The starting design was a 70-residue minibinder with three helices and an acidic tail, modelled against the putative pre-16S rRNA nuclease of Haemophilus influenzae.

Target: MGITALAFDFGTKSIGCAIGQSITGTAQALPAFKAQDGIPNWEAIEKCLKEWKPDVVIVGLPLNMDGTEQNLTLLARKFANRLQGRFGVNVHLQDERLTTTQARSEIFERGGFKALKKGKVDGISACLILESWFECTEY

Starting binder: SSAALDALAARAVRELVEFARELNPELYANVEAIRNSPRSRPQQFAHAFLVVRRYLRDHYDDDDDDDEDQ

Helix 3 made most of the interface. Its Phe45, Phe49 and Leu50 lay against a largely hydrophobic stretch of the target, while its Arg54, Arg57 and Asp58 met the target's segment from Asp9 to Ser14. Helix 1 covered the target's Phe108, Phe113 and Leu116, and helix 2 touched the target's Met65.

Every structure here, and every verdict on binding, was computed rather than measured. Each mutant was made from the best design so far, called the reference, and compared with it.

Provided R53F was present, the binder's hold on the target was predicted to loosen. Arg53, on helix 3, had formed a salt bridge with the target's Asp122 and a hydrogen bond to the backbone of its Leu116. Phenylalanine can do neither, and its rigid ring may have fitted poorly, but the mutant could not be placed reliably enough to tell.

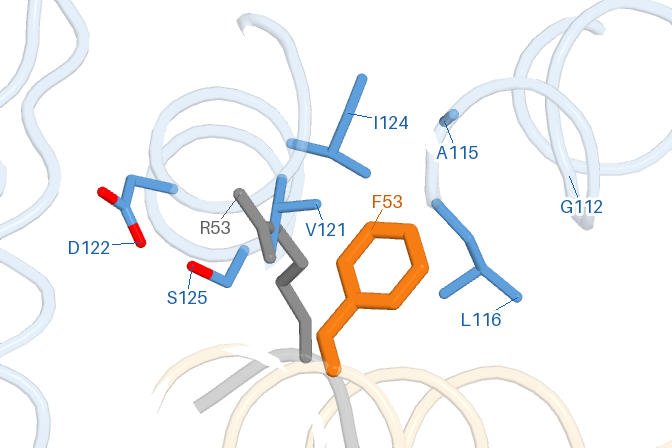
R53F, with the old side chain in gray, the new one in orange and target residues, including Leu116, Val121 and Asp122, in blue. Each close-up shows one of several predicted models, with close polar atoms joined by dashes; a bond that most other predictions lack is treated as absent in the text.

The computed effect of A12R, A46E and R57G on binding was strongly negative. No trustworthy pose emerged. Glycine necessarily gave up Arg57's salt bridge to the target's Asp9, and glutamate put a charge where the small Ala46 had rested against the target's Thr99 to Thr101. Either could have hurt, though the mutations were not separated.

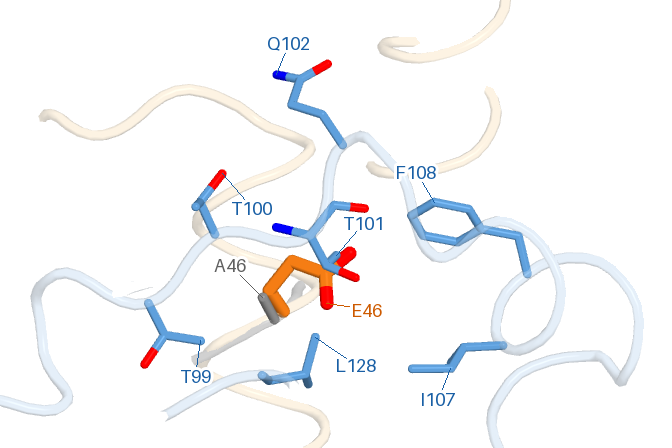
A46E laid onto the earlier design's pose, beside the target's Thr99, Thr100 and Thr101.

The sequence containing L50T was predicted to bind the target more loosely. Leu50, midway along helix 3, had nestled among the target's Glu96, Thr99, Ser125 and Ile129. The mutant's placement was uncertain, but a shorter, more polar threonine would probably fill that space less well.

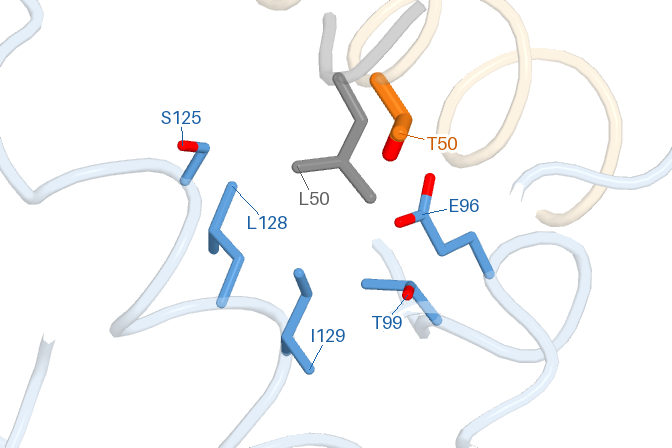
L50T among the target's Glu96, Thr99, Ser125 and Ile129.

With A12R, R53A and D64L present, the binder's hold was expected to tighten. On helix 1, Ala12 had only grazed the target's Phe108, whereas Arg12 hydrogen-bonded to its backbone. Ala53 gave up the salt bridge to the target's Asp122, and Leu64 in the tail just brushed the target's Lys117. The salt bridge was evidently dispensable in this combination, although no single mutation can claim the gain. This mutant became the reference.

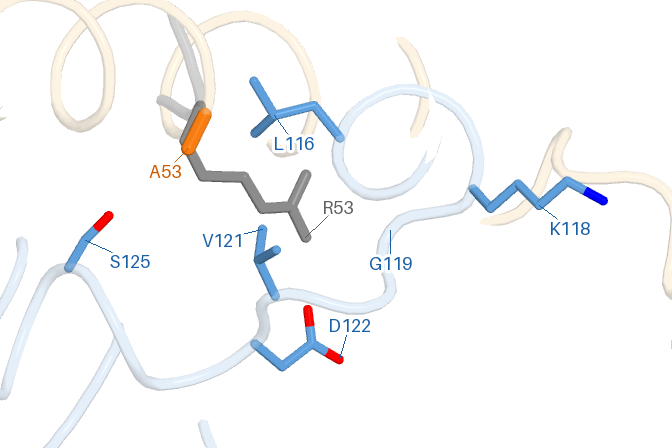
R53A near the target's Leu116, Asp122 and Ser125.

The modelled effect of R39K, R54K and D67N was negative. Lys39 kept a hydrogen bond to the backbone of the target's Arg97, Lys54 kept the salt bridges to its Asp9 and Glu96, and Asn67 hardly reached it at all. Elsewhere, the binder's Ala33, His47 and Asp58 lost contacts while Val52 and Arg57 gained some. These mixed changes offered no clear explanation.

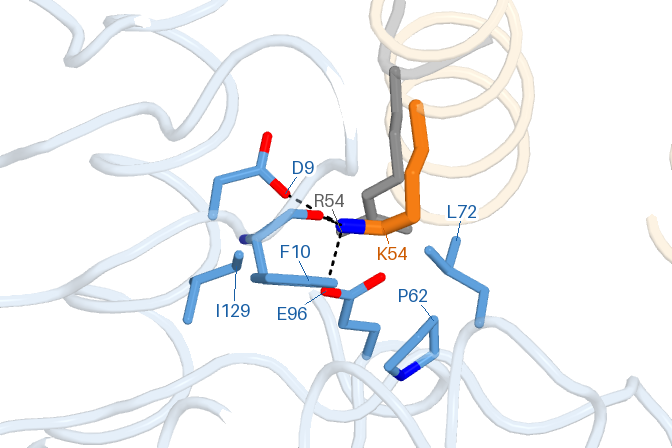
R54K beside the target's Asp9, Phe10, Leu72 and Glu96.

The sequence containing A46K bound more loosely in the prediction. Ala46 had sat against the target's Thr99 and Thr101. The longer lysine instead reached the target's Leu98, Ala103 and Leu128 and hydrogen-bonded to the backbone of Gln102. Meanwhile, the binder's Ala33 and His47 lost touch with the target's Met65 and Glu96, respectively, suggesting that lysine disturbed the fit of this particular sequence.

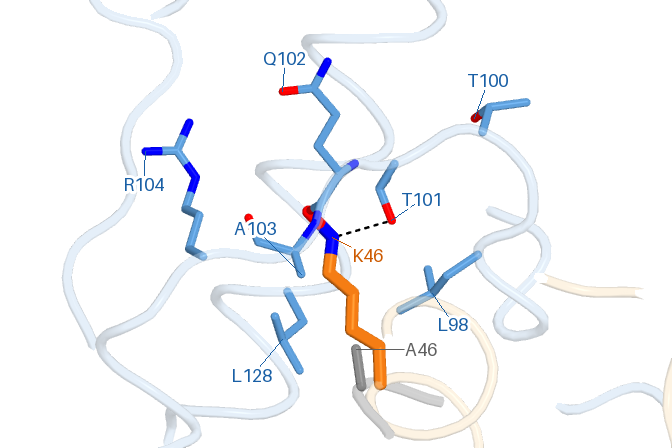
A46K with the target's Leu98, Gln102, Ala103 and Leu128.

Provided D58L was present, the modelled hold loosened. At the end of helix 3, Asp58 had hydrogen-bonded to the target's Thr12 side chain and to the backbone at Thr12 and Lys13. Leucine merely skimmed that loop. An exposed backbone needs polar partners, which probably explains why a similarly sized hydrocarbon was a poor substitute.

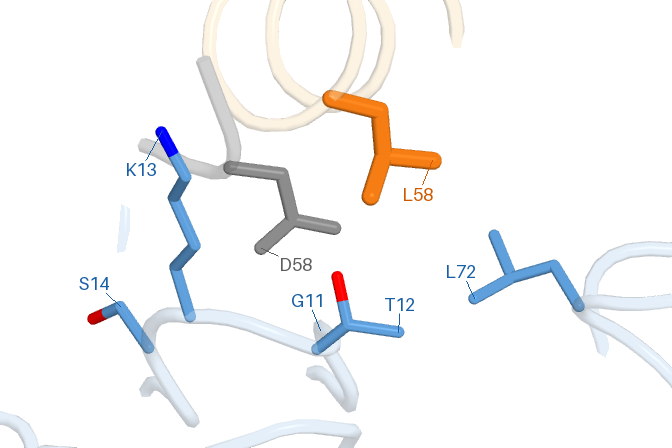
D58L next to the target's Gly11, Thr12 and Lys13.

The predicted effect of I34L, D58Y and L64D was sharply negative. Ile34 on helix 2 had touched the target's Met65, and L64D simply restored the original tail. With no dependable pose the cause stayed open, though a bulky tyrosine would plausibly struggle to copy Asp58's close hydrogen bonds with the target loop.

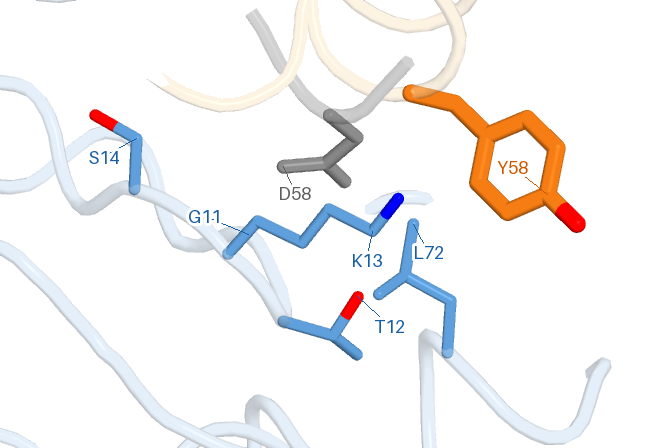
D58Y alongside the target's Gly11 to Ser14.

The sequence containing R12N, F45N and L64V was computed to bind far more loosely. Arg12 and Phe45 had both engaged the target's Phe108, and none of the new side chains kept a steady contact. The binder shifted, and its Leu5 and Ala9 also came away from that ring. Swapping aromatic Phe45 for a small polar residue may have helped unravel the hydrophobic cluster.

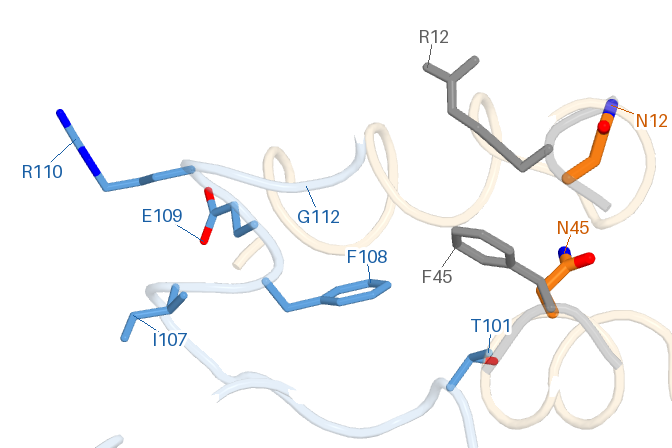
R12N and F45N around the target's Ile107 and Phe108.

With R39I, F49E and L64V in place, the hold was predicted to loosen greatly. The binder's Arg39 had bonded to the backbone of the target's Arg97, and Phe49 had lain against the target's Leu116, Val121 and Ile124. The mutant found no convincing pose. Burying a glutamate among those greasy side chains would be costly, making F49E the likeliest suspect.

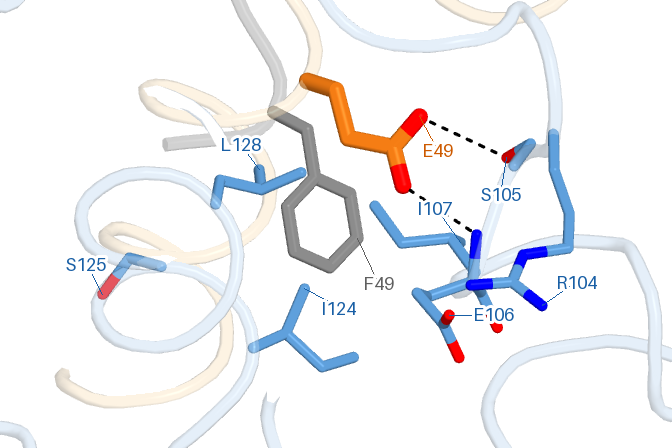
F49E near the target's Ile107, Ile124 and Leu128.

The computed effect of R39F, F49M and L50I was positive. In the loop before helix 3, Phe39 rested on the target's Met65 and Arg97, removing a positive charge that had sat close to that arginine. Met49 met the target's Ile107, Gly112 and Leu116, and Ile50 met its Thr99, Ser125 and Leu128. Less repulsion and rearranged hydrophobic packing may both have contributed. All three mutations entered the reference.

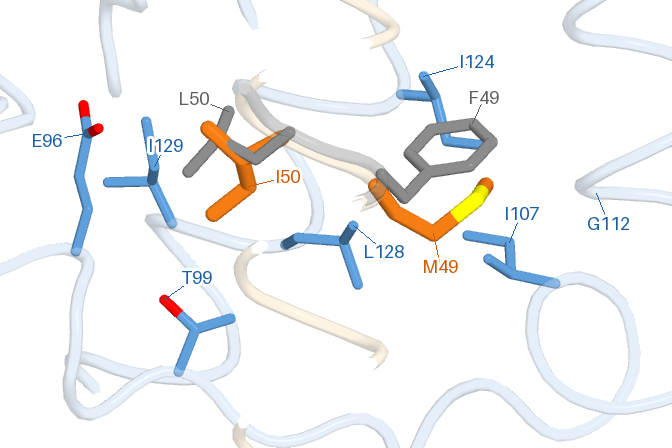
F49M and L50I with the target's Thr99, Ile107, Gly112 and Leu128.

The sequence containing F19L, Q43M and H47D was expected to bind much more loosely. Phe19 had touched the target's Phe113 and Lys117, Gln43 had made only glancing contact, and His47 had fitted against the target's Met65, Glu96 and Arg97. An aspartate there might be repelled by that glutamate, but no reliable structure was available to check the idea.

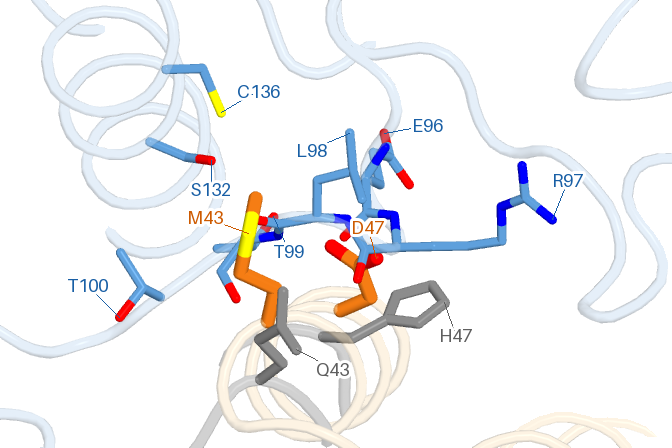
H47D and Q43M laid onto the earlier design's pose, by the target's Glu96 to Thr100.

Provided L8G, V52F and R54G were present, the predicted hold weakened severely. All three positions dropped out of the interface. Leu8 had covered the target's Phe108, Val52 had touched its Leu116, and Arg54 had paired with its acidic Asp9 and Glu96. Glycine also tends to destabilize helices, so the damage may have gone beyond the missing contacts.

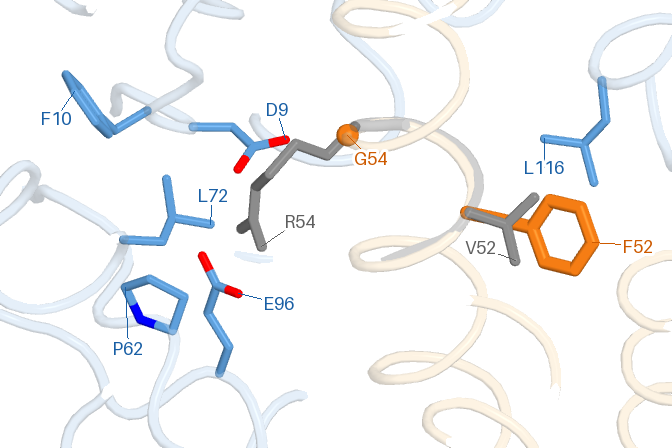
R54G and V52F with the target's Asp9, Glu96 and Leu116.

The modelled effect of D58N on binding was positive. In the reference, Asp58 had touched the target's Lys13 and hydrogen-bonded to the backbone of Ser14. Asn58 bonded along the target backbone at Thr12, Lys13 and Ser14. An amide is about the size of a carboxylate but can donate hydrogen bonds as well as accept them, which probably suited this loop. D58N was carried forward.

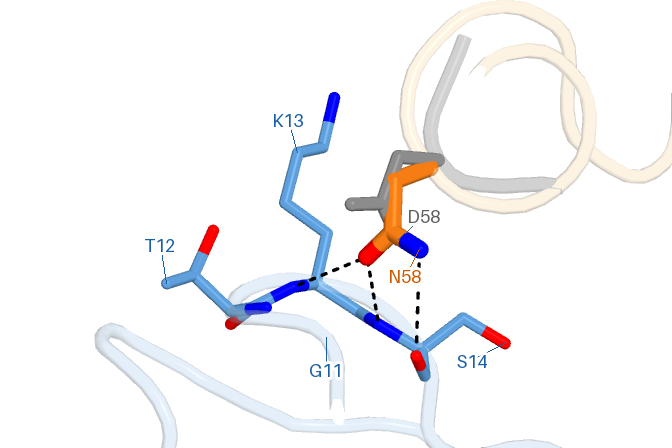
D58N against the target's Gly11, Thr12, Lys13 and Ser14.

The sequence containing F19L, S37N and D65N bound far more loosely in the model. Phe19 on helix 1 had spanned the target's Phe113, Leu116 and Lys117, while Leu19 made no lasting contact. The binder's loop residues Ser37 and Asp65 had been marginal to the interface. The pose moved, and its Ile50, Val52 and Arg54 lost contacts, but which mutation drove the shift was unclear.

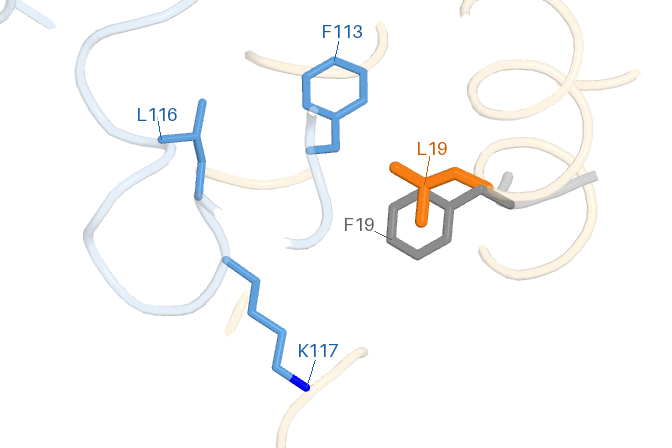
F19L beside the target's Phe113, Leu116 and Lys117.

With Q43L, F45L and I50V present, the hold was expected to loosen markedly. Leu43 gained packing against the target's Thr99 and Thr100. However, Leu45 no longer reached the target's Phe108, and Val50 lost its Glu96, Thr99 and Ile129 while keeping Ser125 and Leu128. Both replacements were still hydrophobic, suggesting that size and shape mattered too.

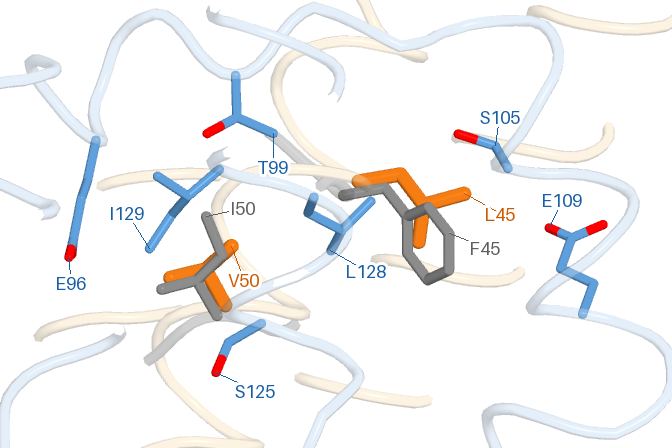
I50V and F45L with the target's Glu96, Ser125, Leu128 and Ile129.

The predicted effect of F19L, A46K and D63G was positive. This time Lys46 stretched along the target's Ile107 and Leu128, hydrogen-bonded to its Ser132 and formed a salt bridge with its Glu135. Leu19 made only slight contact and Gly63 nothing steady, but the binder's Arg12 and Phe45 now touched the target's Phe113.

A46K alone had hurt an earlier reference, where the lysine reached toward the target's Gln102. The changed sequence around it may have allowed it to find a charged partner, though its contribution was not isolated. All three mutations joined the reference.

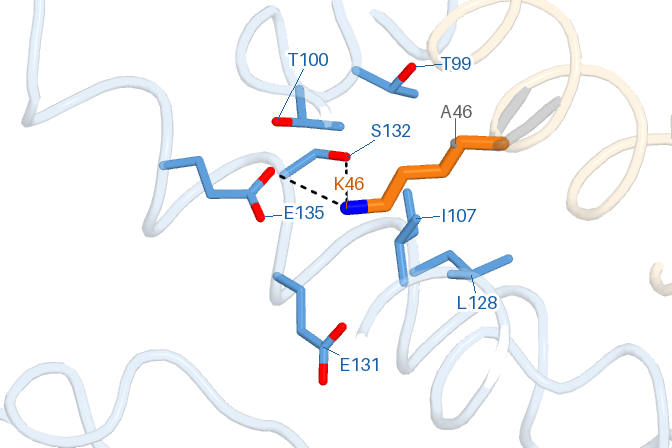
A46K with the target's Ile107, Leu128, Ser132 and Glu135.

The sequence containing I50Y was predicted to bind far more loosely. Ile50 had fitted among the target's Glu96, Ser125, Leu128 and Ile129. Tyrosine added hydrogen bonds to the target's Asp9 and Glu96 but left its Leu128, and the binder's Ile34, Phe39 and His47 all lost contacts. The large ring probably wedged the neighboring surfaces apart, at a cost the new bonds could not repay.

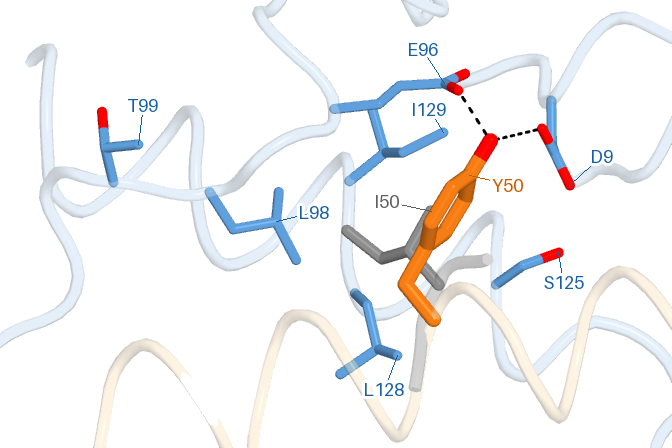
I50Y among the target's Asp9, Glu96, Ser125 and Ile129.

The best design overall therefore carried A12R, F19L, R39F, A46K, F49M, L50I, R53A, D58N, D63G and D64L. It was predicted to bind far better than the start, and its interface was modelled with confidence.

Final binder: SSAALDALAARRVRELVELARELNPELYANVEAIRNSPFSRPQQFKHAMIVVARYLRNHYDDGLDDDEDQ

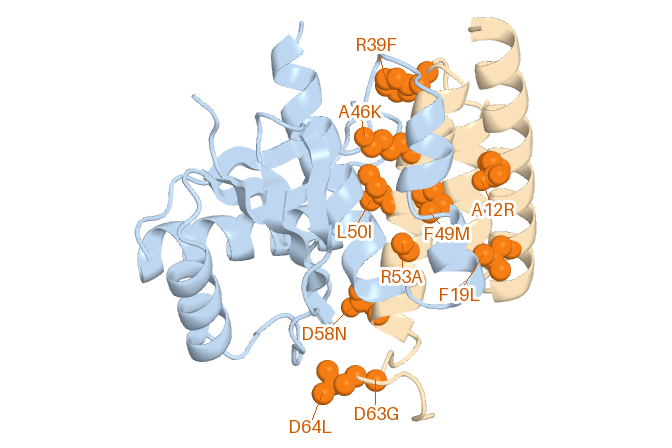
The whole final complex, with the target in pale blue, the binder in pale orange and the side chains that differ from the start as orange spheres.

The predictions favored a binder whose helix 3 combined well-fitted hydrophobic packing with polar anchors. Binder position 50 did best with a medium aliphatic side chain, leucine or isoleucine, and position 49 with methionine or phenylalanine. The binder's Phe45 joined Leu5, Leu8 and Arg12 in covering the target's Phe108 and Phe113, while its Phe39 and His47 lay against the target's Met65 and Arg97. At the polar end, the favored binder kept Arg54 and Arg57 by the target's Asp9 and offered Asn58 to the neighboring loop backbone. Alanine sufficed at binder position 53, and Lys46 appeared in an improved design only when it reached the target's Ser132 and Glu135.

Single mutations gave the clearest evidence of what to avoid in the binder: threonine or tyrosine at 50, phenylalanine at 53 and leucine at 58. More tentatively, since these came in combinations, the predictions also disfavored acidic residues at 46, 47 or 49, a smaller side chain at 45, and glycine in place of Arg54 or Arg57.